User: What is the target, and where does the binder sit?

Model: The target is a DUF2490 domain-containing protein from Acidobacteriota. A nanobody is modelled against strands rich in lysine and arginine, and against the adjoining loops. All structures and outcomes here are computed predictions, not measurements.

User: Here is the target: MKKIYLVLLFSVTLCGFSFAQDTDDIVNWNDVNFILLIIQETKNGKKIDRLTLTLSGVLRIGRNFKRPIDERAGISLSYHINRNFSVGSSYLYRRSRPTEAPRQFEHRLNFFLTAEKKTKYFTIRNRFMTMYQIRHAKHDTVAQRNRLQFLFPIRKNDKELFSPFVTDEIYYDFKTRKLYRNDLFIGIARQLTPRLGADLFFIKQDISTGPIKDTKGLGITLRYRLK

And the starting nanobody: QVKLQESGGGLVQPGGSLRLSCASSVPMEYILFMGWYRQAPGKQRELVAGIDLDGDTDYADSVKGRFTISRDDAKNTVFLQMNSLTTEDTAVYYCNADAVLTGEKSNYWGQGTQVTVSS

In silico complex, binder last:
């Protein structure tokens, strides 16, 4: 009993002490996604968007809004098994410079499963993603990402006005066997036209590896449906 | 929730005409696509005619030149004018819409309206 309490007390103290390192950034996150419906099927009186293609661009401004710190271009395919489940894969190329150290380059291959449940009151969505990172001048890594989103539509007279959301994503490194990153998004989503949707959000990012430990910022995501 | 309300079905003789209507409970600013499908007994549901938000139309080959789809954004309504009807056009006609609410695309069906072409 006494030895168990001492071990627990020591563990709590170590966790508190490890948080003492304070390296921050303030950022602006800008995402653009172009969505193309490739295959739509009607089967047994049900219509489903079977296959979609997404082209993505990312620009993050950091170092207190002074310069680009992260630039990405990507393509993804999603196969919708049914209205609740989809699987897919993506490729992206990333250039990043989060500090004054030399610019970093990365290829990513991602494989993901998404589970979704819509009700009239909320949407819950969970994405399980395996991320393979191919890095220049560094070892390749494999990480598991788990993203959970809650979205709460606000309606007036059966019209959708906007939807507050909360999204949390955790990152697990298979090599080190550690959770090394947490991203928290809090924001609002609105459909501006049938083709154009936008999110405005706050982001808080905690990273236990690398030189920047805490990042906060504001961001925008634009989604455009080509078809 | 999008609700689709159909009207205008019925019984007509071969060579006759009908006009179907489908009213949406949400403004057209949420609608990517609206259109009509049909299902005869023992057959799969098939697209008859559709119109997108740009006004581009799509027709099944079996109805080209006989059917015309149109939209009225002020009324949140899509119309199907069906001319030169034959017994092969007998089916339940379903209104269908693709709508984007809160950034997610969803598909919605009406309850269906019977069209019967017989002498």

With each chain numbered sequentially, rather than by an antibody scheme, what do T102S and G103Y do in CDR3?

Model: The pair ranks higher and becomes the working design. T102 rested against target L151, whereas S102 hydrogen-bonds to target E160. G103 offered only backbone hydrogen bonds, to target Q191 and R225. Y103 lies against target L151 and R223, and its backbone bonds to the latter. The ring plausibly covers surface that glycine cannot, though either substitution could explain the gain.

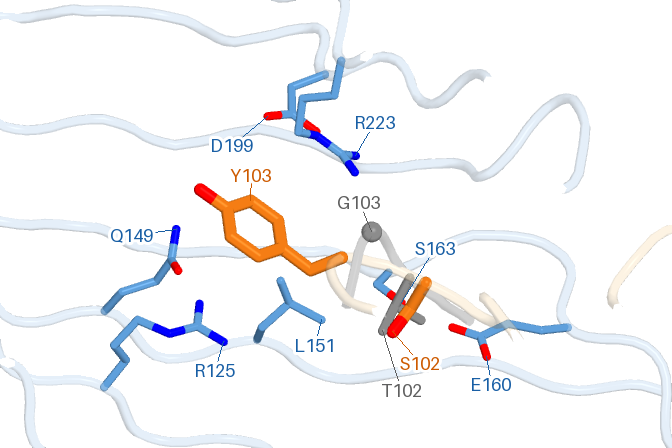
G103Y and T102S, with old side chains gray, new ones orange and target residues, including L151, E160 and R223, blue. The close-ups each come from a single predicted structure, whose polar contacts are dashed; a bond that most other predictions lack is treated as absent in the text.

User: What about D98I, also in CDR3?

Model: It ranks far lower. D98 has a hydrogen bond to target Q40 and a salt bridge to target K47. Isoleucine can supply neither, which may be why the nanobody has no reliable placement.

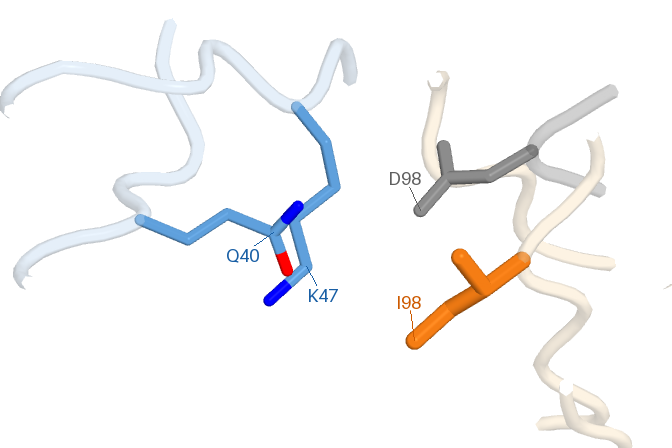
D98I beside target Q40 and K47.

User: And L53V in CDR2?

Model: This substitution is predicted to stabilize the complex and is kept. Leucine and valine both nestle against target P194 and R195, so those contacts do not explain the gain. Elsewhere, binder K105 picks up packing with target D49.

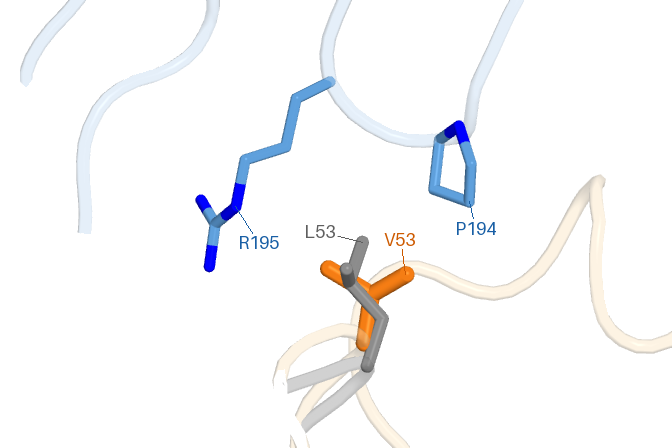
L53V with target P194 and R195.

User: How do Y103F and N107D fare in CDR3?

Model: They rank lower and are dropped. In the working design, Y103 touches target R125, L151, A189 and R223, while F103 keeps only A189 and R223. Like N107, D107 leans on target K47, and it adds a bond to that residue's backbone and a salt bridge to target R83. The ring's reduced contact may outweigh these additions, but the step does not separate them.

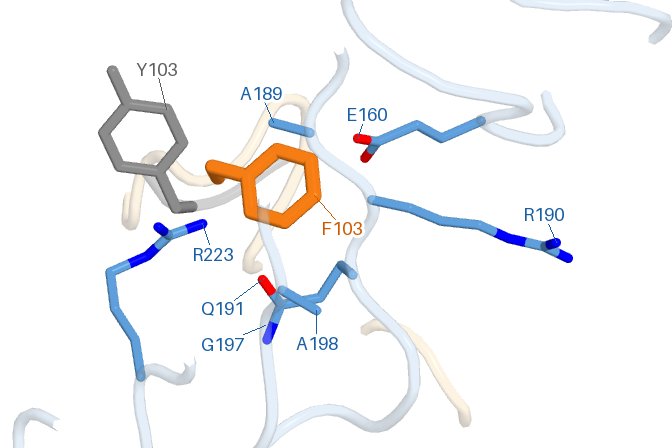
Y103F near target A189, Q191 and R223.

User: What happens with I31T in CDR1 and S102G in CDR3?

Model: The ranking is about level, so the working design stands. Either residue at binder position 31 only grazes target P194. G102 keeps the backbone bond to target E160 but loses serine's side-chain bonds to target E160 and S163. That hydroxyl seems dispensable, at least in this pairing.

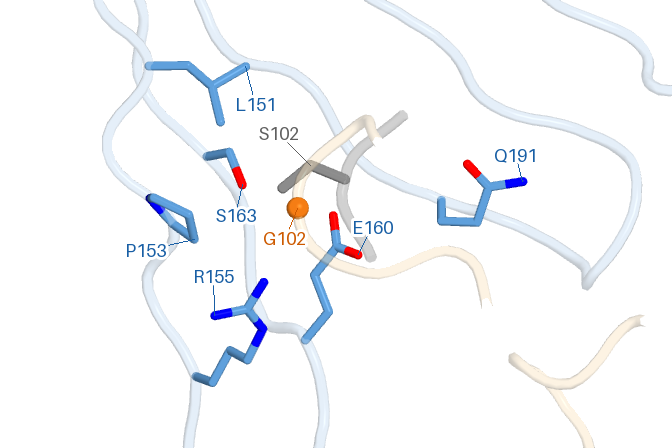
S102G near target E160 and S163.

User: Suppose L32W in CDR1 is combined with Y103S.

Model: That is predicted to destabilize the complex greatly. No dependable pose emerges. Tryptophan may be too bulky where L32 meets target P194 and R195, and serine cannot cover the surface under Y103. Either could be responsible.

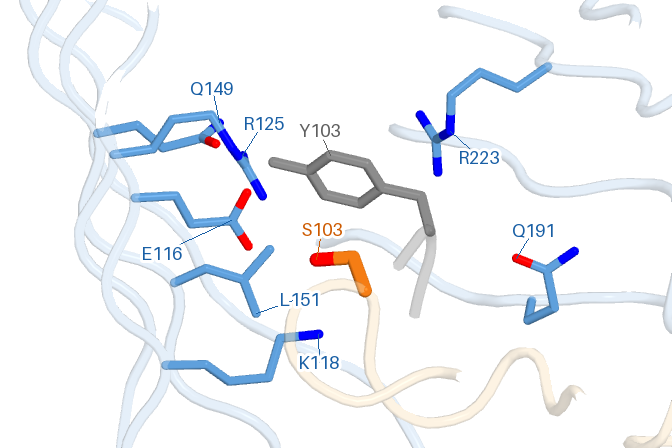
Y103S, overlaid on the earlier pose, near target R125, L151 and R223.

User: What of Y30V in CDR1 with K105L in CDR3?

Model: This step ranks much lower. Y30 lay against target K159 and bonded to the backbone of target E160, whereas V30 merely brushes target P194. L105 still touches target D49 but cannot form lysine's salt bridge, and the nanobody shifts. Both lost polar links may contribute.

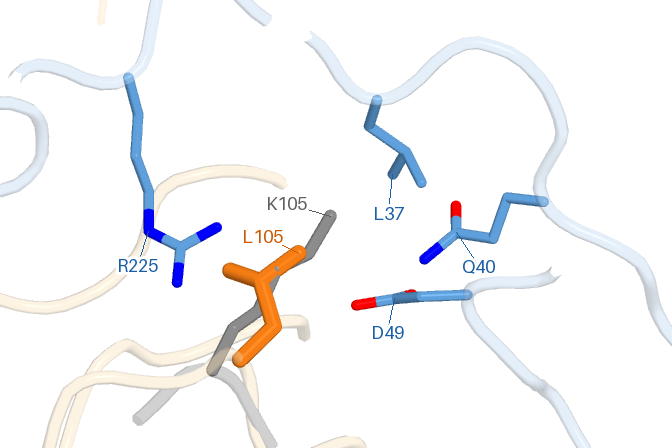
K105L with target L37, Q40, D49 and R225.

User: And N96S with Y103D, both in CDR3?

Model: Together they rank far below the working design. N96 hydrogen-bonded to target K47, but the variant's position is too uncertain to assign contacts. Serine may be too short for that bond, while aspartate at binder position 103 gives up the aromatic packing, even though its charge might suit the nearby arginines.

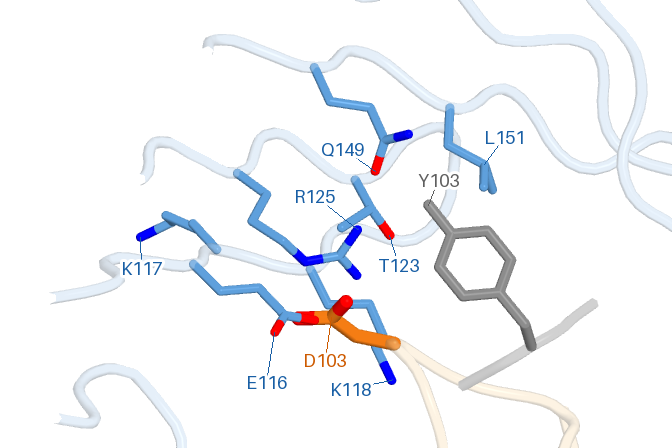
Y103D, overlaid on the earlier pose, near target K118, R125 and L151.

User: What do Y30G in CDR1 and D52E in CDR2 do?

Model: They are predicted to destabilize the complex severely, with no convincing pose. Glycine removes the side chain that reached target K159 and E160. Glutamate keeps the charge of D52, but its length could disturb the salt bridge to target R195. The two effects cannot be told apart.

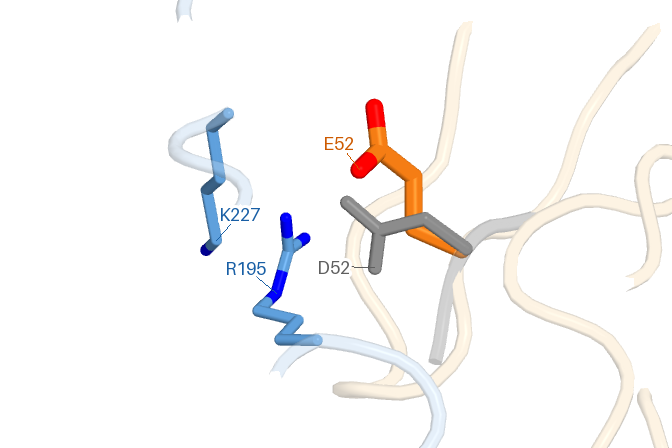
D52E, overlaid on the earlier pose, with target R195 and K227.

User: How about Y30R with D98E?

Model: This pair ranks higher, and both carry forward. R30 preserves tyrosine's contact with target K159 and its bond to the target E160 backbone. E98 retains aspartate's hydrogen bond to target Q40 and salt bridge to target K47, and now also lies against that lysine, probably thanks to its extra methylene.

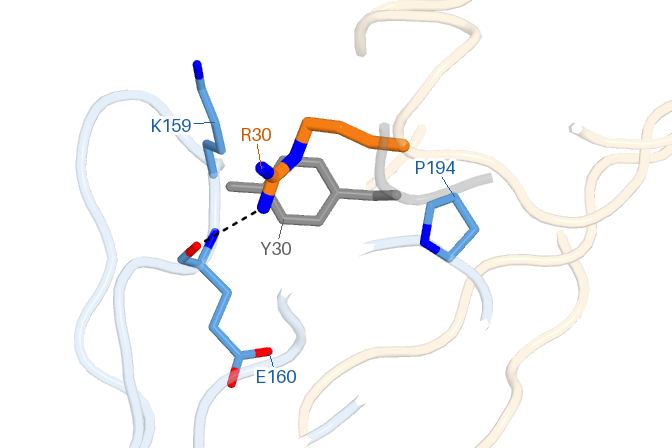
Y30R near target K159, E160 and P194.

User: What if E98D is made on its own?

Model: The reversal ranks lower, so E98 stays. Aspartate keeps both polar links but loses the packing against target K47, and binder Y103 trades a hydrogen bond to target D199 for one to target Q149. This isolates a benefit from the longer acid when R30 is present. Whether Y30R itself helps remains open.

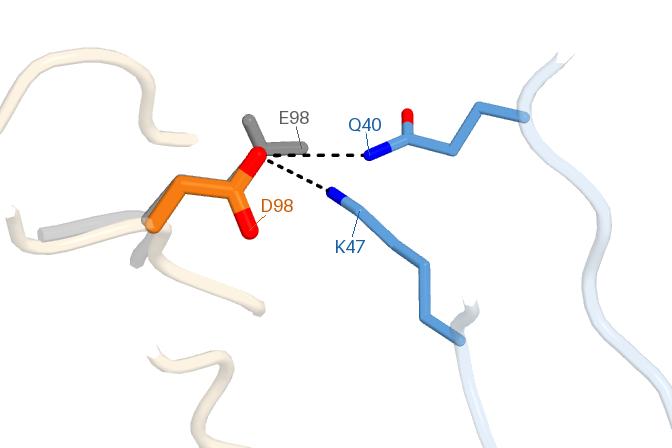
E98D beside target Q40 and K47.

User: What does E104G do in CDR3?

Model: It ranks far lower. E104 forms a salt bridge with target K118, despite sitting near the like-charged target E116. With glycine, no trustworthy arrangement appears, perhaps because the bridge is gone or the loop is too flexible.

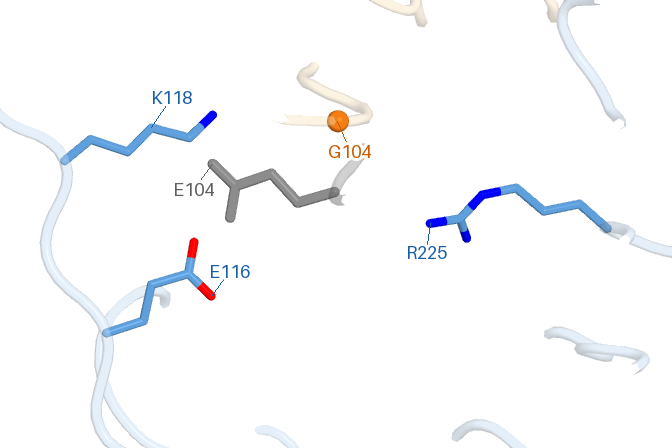
E104G, overlaid on the earlier pose, near target E116, K118 and R225.

User: And E29D in CDR1 with N107Y in CDR3?

Model: The ranking hardly moves, and neither is kept. Both acids at binder position 29 only skim target P194. Y107 stays against target K47 and adds hydrogen bonds to target D49, while binder R30 leaves target K159 and comes near the like-charged target R190. Gains and losses may cancel.

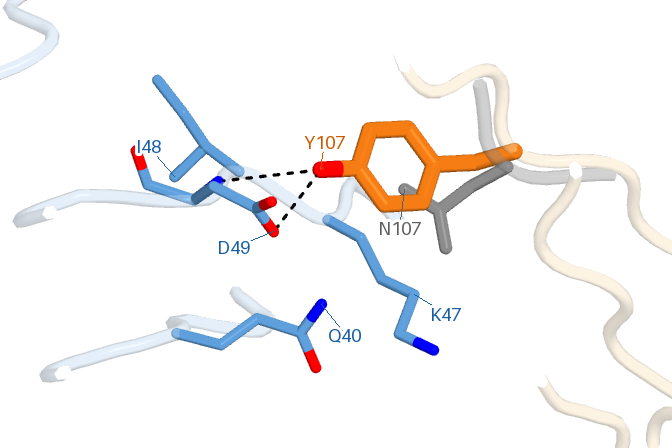
N107Y near target K47 and D49.

User: What about L101Y in CDR3?

Model: It is predicted to stabilize the complex and joins the working design. Leucine scarcely reached target E160. Tyrosine rests on target R155 and D158 and hydrogen-bonds to the latter's backbone, suggesting that a longer, polar-tipped side chain suits this charged patch. Binder K3 and E29 also gain salt bridges, to target D158 and K159 respectively.

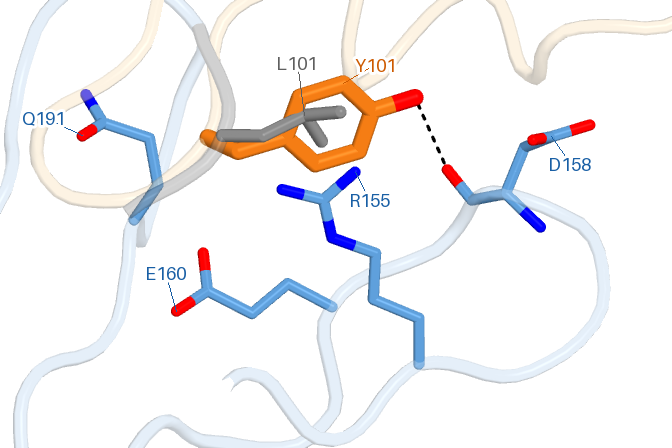
L101Y with target R155, D158 and E160.

User: How does D54H in CDR2 fare?

Model: It ranks much lower and is set aside. D54 formed a salt bridge with target R195. H54 instead meets target H139, T141, D173 and K175 in a different pose. A mostly neutral histidine probably cannot replace the acid that helped hold CDR2 in place.

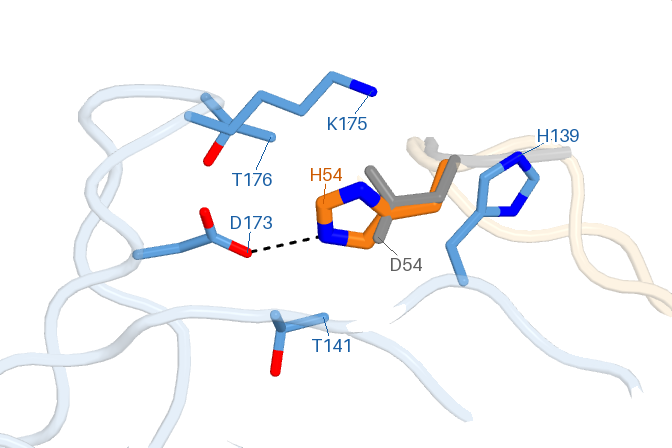
D54H, with the old binder overlaid on the new pose, near target H139, T141, D173 and K175.

User: Which design comes out best overall?

Model: The one carrying Y30R, L53V, D98E, L101Y, T102S and G103Y. It ranks far higher than the start, and its interface is predicted with confidence.

Its sequence is: QVKLQESGGGLVQPGGSLRLSCASSVPMERILFMGWYRQAPGKQRELVAGIDVDGDTDYADSVKGRFTISRDDAKNTVFLQMNSLTTEDTAVYYCNAEAVYSYEKSNYWGQGTQVTVSS

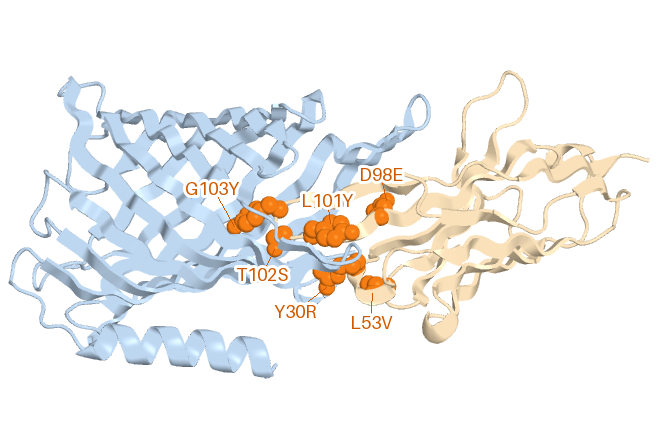
The whole final complex, with the target pale blue, the binder pale orange and side chains that differ from the start as orange spheres.

User: So what does this target want from a binder?

Model: The predictions favor acids facing its basic residues: binder E98 at target K47, E104 at target K118, and D52 and D54 at target R195. They also favor tyrosines in CDR3, with Y101 against target R155 and D158, and Y103 across target R125, L151 and R223. Aliphatic side chains at binder positions 32 and 53 cover target P194 and R195.

The predictions argue against removing the acids at binder positions 54, 98 or 104, or shortening E98. Replacing Y103, or putting a small residue at binder position 30, also looks unfavorable, although that evidence comes only from paired substitutions.